# Variants of a helical minibinder against the penicillinase repressor

The starting design was a 67-residue minibinder with three helices, set against a mostly helical surface of the penicillinase repressor.

Target sequence: MSYAKLTKRESEIMEILWDNNNAMSANDIMISSNNISLATIQQSLQKLLKMNYVYVSGIGKNKKAITRLYRPSISEADYISSFITQSTSLKIASNFIEQTEDDEILEELSKLIEKKRKSKLKG

Starting design: NNSSGSLGLVSALLSVLNSIAKAFGLKDVARKARVDLRKFINEGDEKALERGLNYMYREIQKAEAAQ

Computed backbone of the complex, before any changes:
Amino acid sequence: MSYAKLTKRESEIMEILWDNNNAMSANDIMISSNNISLATIQQSLQKLLKMNYVYVSGIGKNKKAITRLYRPSISEADYISSFITQSTSLKIASNFIEQTEDDEILEELSKLIEKKRKSKLKG
Amino acid sequence: NNSSGSLGLVSALLSVLNSIAKAFGLKDVARKARVDLRKFINEGDEKALERGLNYMYREIQKAEAAQ
């Protein structure tokens, strides 16, 4: 799967969304940002919606108006991984797994791999 | 299409590391690792990707040991 690279502004917005477990309005994103204007955030959200990198997950209320709440459609992990070649991905993952002594990390990885194997059996 | 196998493994690694870091409240760790991840995306610096992963792992180990 291949993703288009995000611009600087788009990356800043996606990072805010990826760092937050809750759906966020454009105003919530602005407050968390490093001085990005609301107009710029709304323009960037429109583009990200069109690209299917974010979606409207709900409706919120502020004092005067109903507002859209956004969530990422793609994970940060999938986005970053889309820029790795297959050979590099296998090399990096294998080296990490061989060196990892943390049972919690290995167990969670095993769960994700098994979930993916099950989804491939459903065609 | 079968290209997602190897990409899925690094994606799984990043997802697990991010999830555990968040559980320990290590938001600065994820933000700091992101500097290296951006170098990988923008410059093709594969060693930066490894540094970011190893940094997150080591910070998680420190947090676990402090329990």

All structures and outcomes here were computed, and none was checked by experiment.

Binder helix 1 laid Val10, Leu13, Leu14, Val16 and Leu17 along a nonpolar stretch that included target Ile80, Ile84, Phe96 and Leu109. Helix 2 covered target Ile80 and Phe83 and formed salt bridges with target Glu15, Asp19 and Glu76. Helix 3 ran from target Thr88 and Ile92 toward the acidic pair Asp102 and Glu104.

Each variant was built on and compared with the working design, the best so far. Its mutations were carried forward only if it ranked higher.

## F40A

Binder Phe40, on helix 2, rested against target Phe83 and Ile84. The predicted effect of F40A was a decrease in binding. The variant could not be placed reliably on the target, so its contacts were unknown. Trimming the ring to a methyl group probably left a gap in the nonpolar packing.

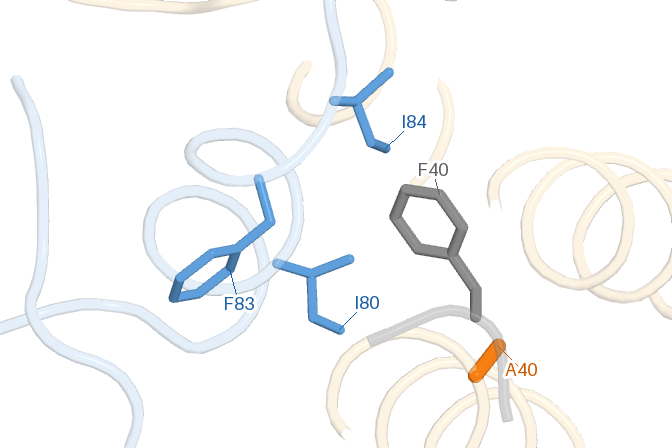
F40A, with the old side chain in gray, the new one in orange, and target Ile80, Phe83 and Ile84 in blue. Dashes in these pictures mark polar contacts in a single prediction; the text follows the consensus of the predictions, so the two can differ.

## L49Y

Binder Leu49, on helix 3, lay against target Ile84 and Ile92. The L49Y variant was predicted to bind the target worse. No dependable arrangement of the complex emerged. Tyrosine's rigid ring and polar hydroxyl may have fitted poorly between the two isoleucines.

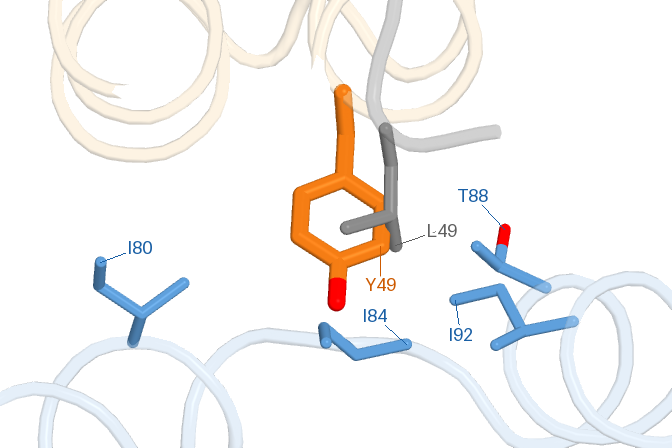
L49Y beside target Ile80, Ile84, Thr88 and Ile92.

## E64K

Binder Glu64, late in helix 3, held its negative charge close to target Asp102 and Glu104. The takeaway for E64K was that predicted binding improved, and the mutation entered the working design. Lys64 formed salt bridges with both acids, and binder Gln61 gained a hydrogen bond to target Asp102. Exchanging repulsion for attraction was the likely benefit.

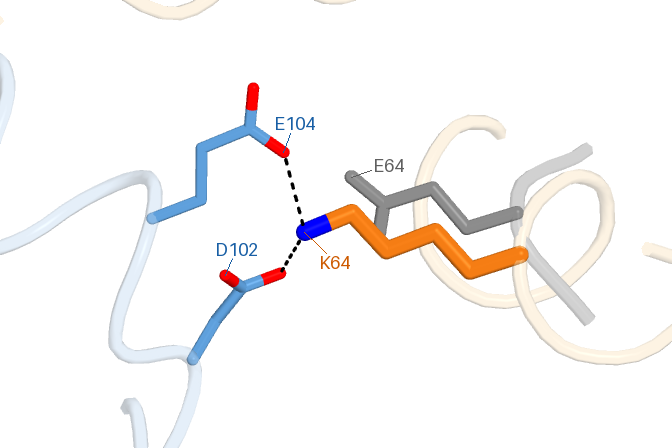
E64K beside target Asp102 and Glu104.

## L13H

Binder Leu13, on helix 1, touched target Phe96 and Leu109. For the L13H variant, the modelled interface bound far worse. Its position on the target was too uncertain to read. Histidine's ring nitrogens need hydrogen-bond partners when buried, and this nonpolar patch probably offered none.

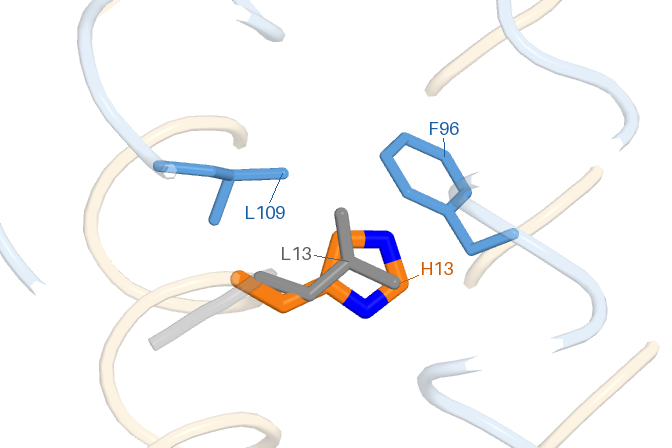
L13H with target Phe96 and Leu109.

## S6N

Binder Ser6, near the start of helix 1, only grazed target Gln86 and Lys116. With S6N, recognition of the target was expected to continue much as before. Asn6 leaned on target Gln86 and hydrogen-bonded to it. A bond at the rim may have gained little because water could satisfy the same groups.

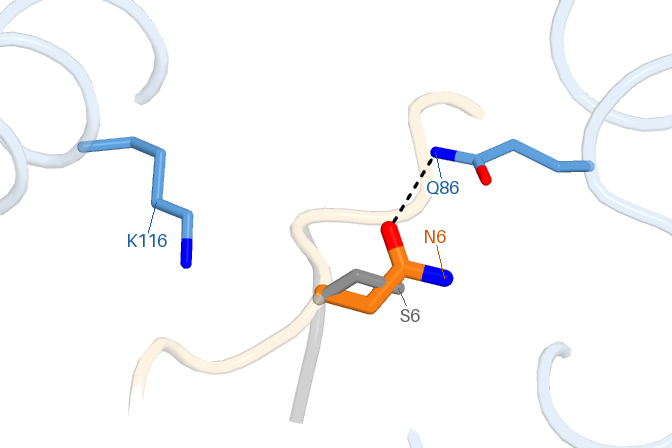
S6N near target Gln86 and Lys116.

## L49S

Binder Leu49 still spanned target Ile84 and Ile92. The computed change for L49S was a large decrease in binding. The prediction did not settle on a trustworthy complex. Small, polar serine presumably could neither fill the leucine's space nor shield the isoleucines from water.

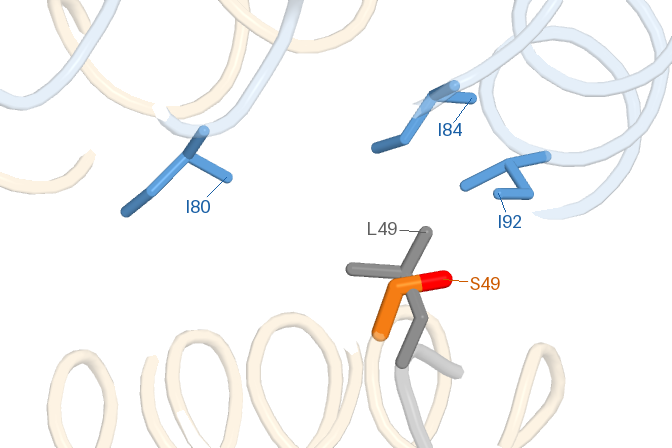
L49S with target Ile80, Ile84 and Ile92.

## Y57I

Binder Tyr57, on helix 3, contacted target Phe96, Thr100 and Ile105 and hydrogen-bonded to that threonine. The Y57I variant was predicted to bind less well. Of those partners, Ile57 kept only Phe96. Binder Leu17 also lost contact with target Phe96 and Ile105, and binder Leu9 with target Leu90. The tyrosine's reach and hydroxyl seemed to serve its own contacts while helping to seat helix 1.

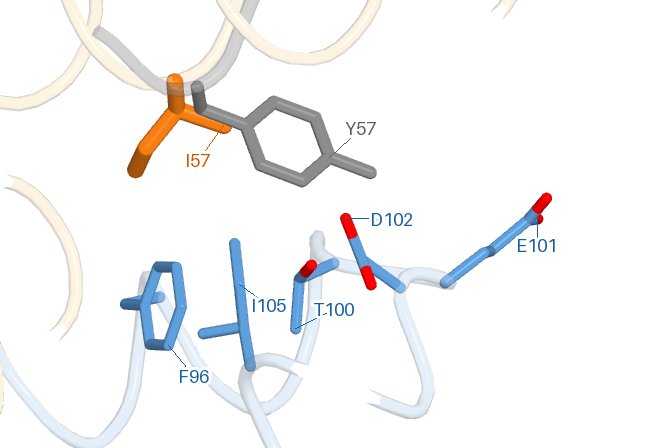
Y57I among target Phe96, Thr100, Glu101, Asp102 and Ile105.

## R34N and L49E

Binder Arg34, on helix 2, lay against target Glu15 and formed salt bridges with target Asp19 and Glu76, while binder Leu49 touched target Ile84 and Ile92. Taken together, R34N and L49E made predicted binding deteriorate sharply. No reliable contacts could be read. Neutral asparagine could not have kept the salt bridges, and glutamate brought charge to a nonpolar site. Either could have hurt, and their shares could not be separated.

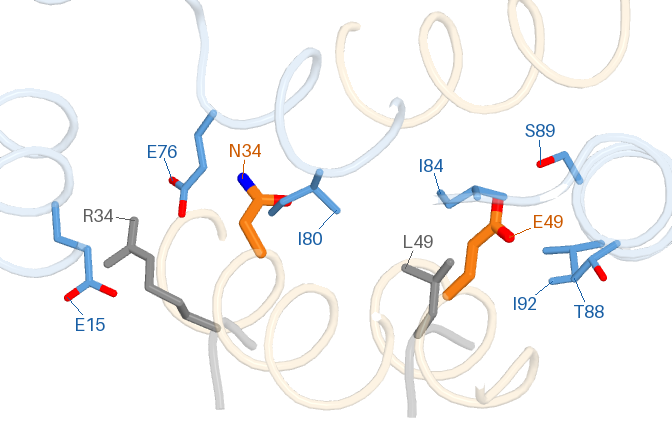
R34N and L49E with target residues including Glu15, Glu76, Ile84 and Ile92.

## L49D

Here binder Leu49, the partner of target Ile84 and Ile92, was changed alone. For the L49D variant, the interface was predicted to bind far worse. The binder's placement was again uncertain, and stripping water from a carboxylate was a likely cost. Across the substitutions at this position, the site appeared to need both leucine's nonpolar character and its shape.

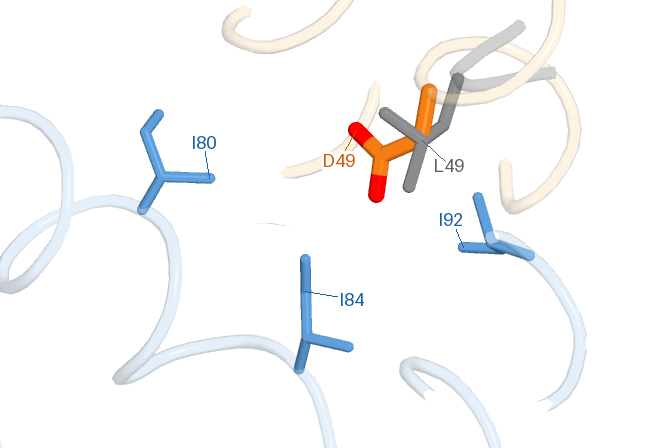
L49D beside target Ile80, Ile84 and Ile92.

## L9Y

Binder Leu9, on helix 1, met target Leu90 and Ala93. With L9Y in place, predicted recognition remained about the same. Tyr9 kept target Leu90, gave up Ala93, and gained packing and a backbone hydrogen bond with target Ser89. The exchange probably came out about even.

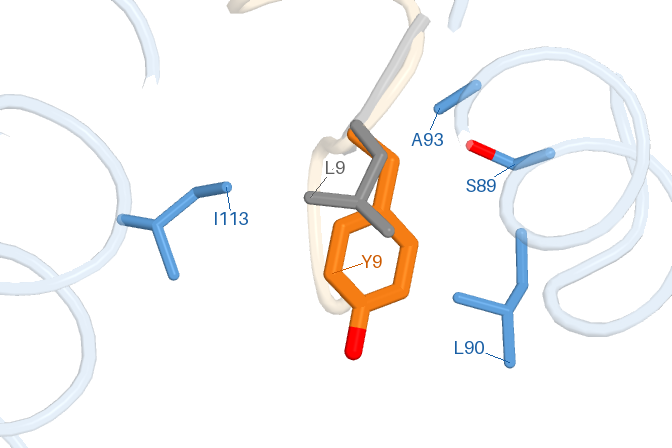
L9Y with target Ser89, Leu90, Ala93 and Ile113.

## I41V

Binder Ile41, on helix 2, nestled among target Lys5, Tyr79, Ile80 and Phe83, with a backbone hydrogen bond to the lysine. I41V produced essentially no change in computed binding. Val41 retained all these contacts, and binder Val10 gained one with target Ser81. The smaller branched side chain apparently filled the site adequately.

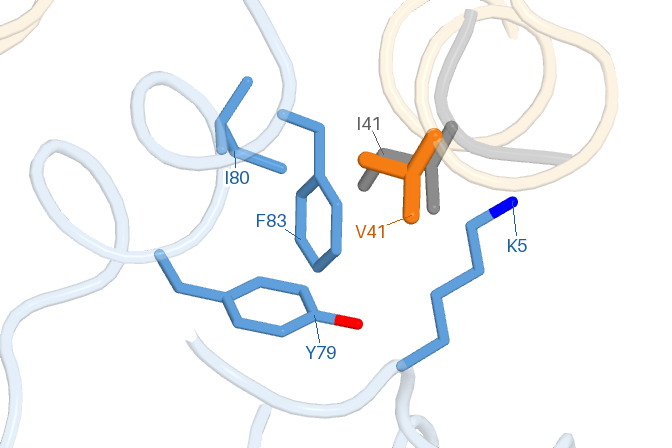
I41V among target Lys5, Tyr79, Ile80 and Phe83.

## S6E and L7E

Early in helix 1, binder Ser6 brushed target Gln86 and Lys116, and binder Leu7 rested on target Ile113 and Lys116. The variant with S6E and L7E was predicted to bind about equally well. Glu6 made only glancing contact with target Gln86, as did Glu7 with target Lys116. Losing the leucine's packing without a clear penalty suggested that this end contributed little, although the mutations might have offset each other.

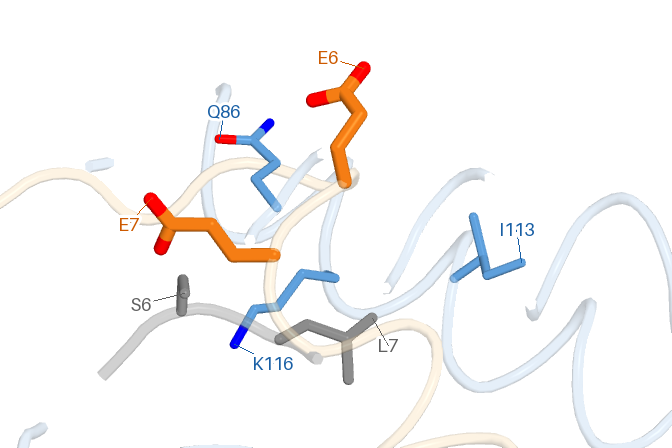
S6E and L7E near target Gln86, Ile113 and Lys116.

## N18F

Binder Asn18, on helix 1, had no consistent contact with the target. The upshot of N18F was improved predicted binding, and it joined E64K in the working design. Phe18 reached target Glu76 and Ile80, although contacts lapsed between binder Val10 and target Ile84 and between binder Leu17 and target Ile105. The ring probably extended the nonpolar cover around target Ile80 enough to outweigh those losses.

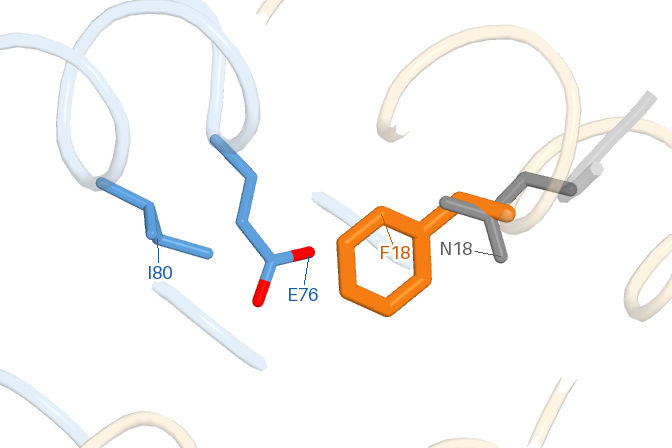
N18F beside target Glu76 and Ile80.

## L13I

Binder Leu13 still sat against target Phe96 and Leu109. For the L13I variant, the modelled interface bound better, and the mutation was kept. Ile13 held both partners and added target Ala93. Binder Val10 regained target Ile84, binder Glu50 hydrogen-bonded to target Asn95, and binder Tyr57 reached target Asp102. Moving the branch point while staying nonpolar may have let both helices seat more closely.

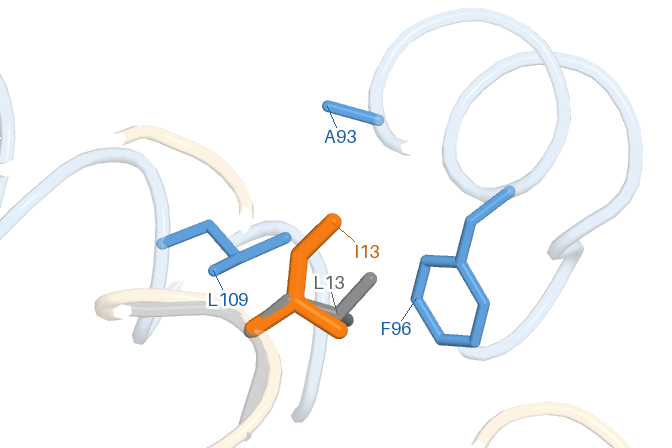
L13I with target Ala93, Phe96 and Leu109.

## N2Q and I13P

Binder Asn2, in the opening loop, had no lasting target contact, whereas binder Ile13 touched target Ala93, Phe96 and Leu109. With N2Q and I13P, recognition of the target was expected to deteriorate. Gln2 stayed free, and Pro13 kept the same partners. Binder Leu9 lost target Ala93 and binder Tyr57 lost target Asp102, while binder Val10 gained a backbone hydrogen bond to target Ser89 and binder Lys22 met target Asn21. Proline, which lacks the backbone hydrogen that helps hold a helix together, was the likelier cause, but it was not tested alone.

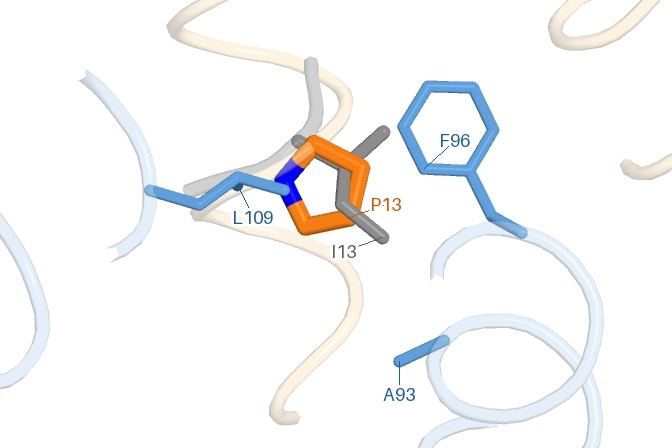
I13P beside target Ala93, Phe96 and Leu109.

## L53I

Binder Leu53, on helix 3, lay just within reach of target Ile92 and Phe96. The predicted change in binding for L53I was negligible. Ile53 made firmer contact with target Phe96, but this probably buried too little extra surface to matter.

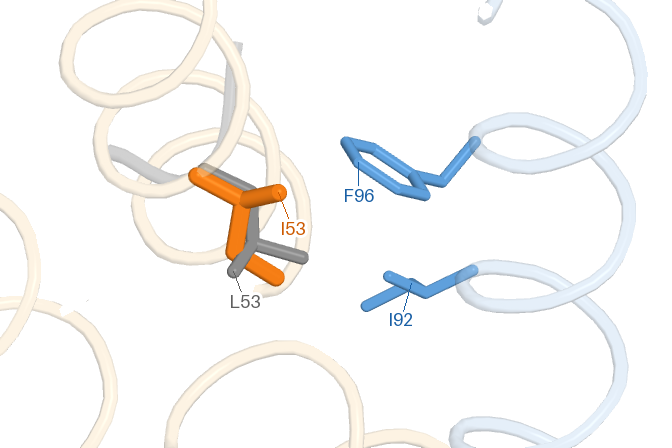
L53I near target Ile92 and Phe96.

## I20R and A30I

Binder Ile20, on helix 1, touched target Ile105, and binder Ala30, on helix 2, had no regular target partner. The variant with I20R and A30I was predicted to bind better, and both mutations were carried forward. Arg20 formed salt bridges with target Glu104 and Glu108, while Ile30 only skimmed target Asp19. Binder Lys22 lost its contact with target Asp19 and its hydrogen bond to target Asn21. The new salt bridges offered a plausible explanation, though neither mutation was isolated.

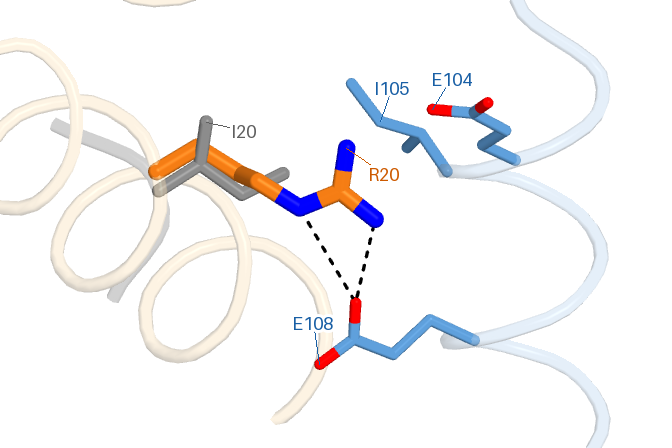
I20R with target Glu104, Ile105 and Glu108.

## E50R

Binder Glu50, on helix 3, lay across target Ile92 and hydrogen-bonded to target Asn95. The takeaway for E50R was that computed binding held roughly steady. Arg50 made only faint contact with target Lys91, Ile92 and Asn95. Tolerance of a reversed charge suggested that the glutamate's contacts contributed little.

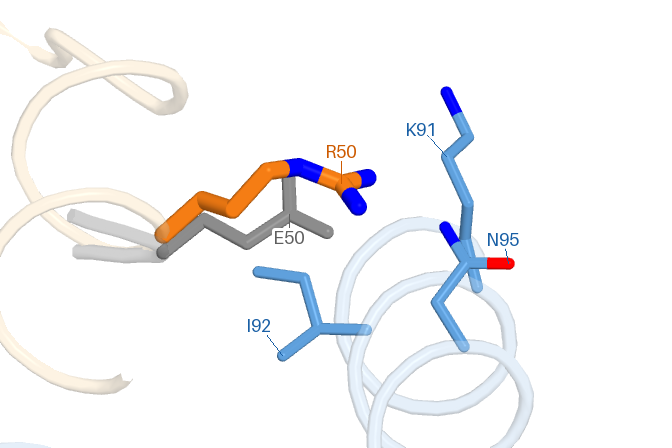
E50R near target Lys91, Ile92 and Asn95.

## S3W

Binder Ser3, in the opening loop, made no persistent target contact. For the S3W variant, the modelled interface bound about as well as before. Trp3 found no stable partner either, so its large ring probably remained in solvent.

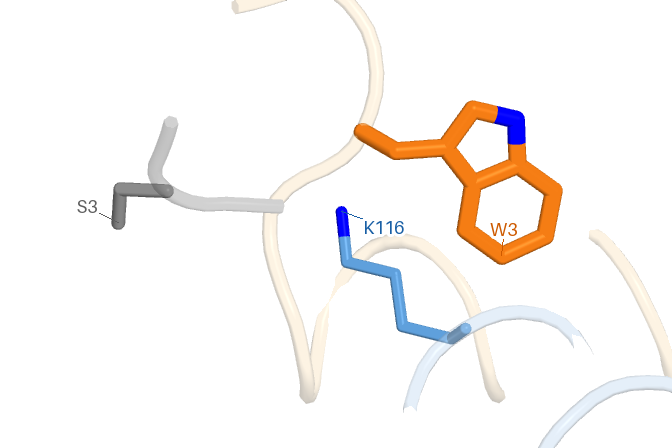
S3W with target Lys116, the old binder superimposed on the new pose.

## The final design and what the target wants

The best design overall carried L13I, N18F, I20R, A30I and E64K. It was predicted to bind far better than the start, with a confidently modelled interface.

Final design: NNSSGSLGLVSAILSVLFSRAKAFGLKDVIRKARVDLRKFINEGDEKALERGLNYMYREIQKAKAAQ

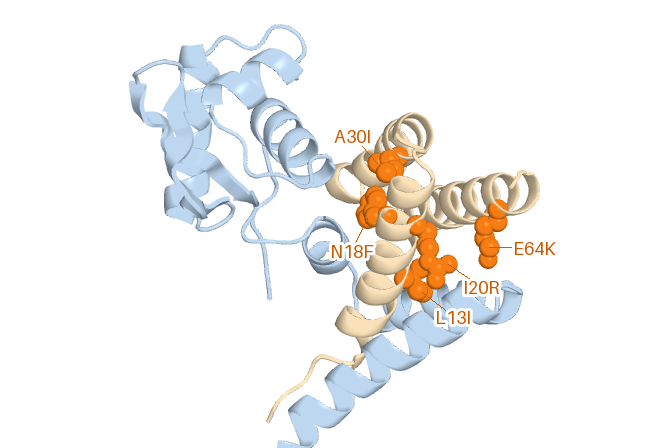
The whole final complex, with the target in pale blue, the binder in pale orange, and side chains that differ from the start as orange spheres.

The predictions favored well-fitted nonpolar side chains at the center. Binder Phe18, Phe40 and Leu49 covered the patch formed by target Ile80, Phe83, Ile84 and Ile92, with either isoleucine or valine serving at binder position 41. Around target Phe96, they favored isoleucine at binder position 13 and the long reach of tyrosine at 57.

At the acidic edges, they favored positive charge. Binder Lys64 faced target Asp102 and Glu104, and binder Arg20, tested only alongside A30I, faced target Glu104 and Glu108. Binder Arg34 and Arg38 paired with the acids around target Glu15, though neither was changed alone.

The substitutions tried at binder positions 3, 6, 7, 9, 50 and 53 made little computed difference. The predictions argued against polar, charged or bulky replacements for binder Leu49, histidine and probably proline at position 13, trimming the rings at 40 and 57, and an acid at 64.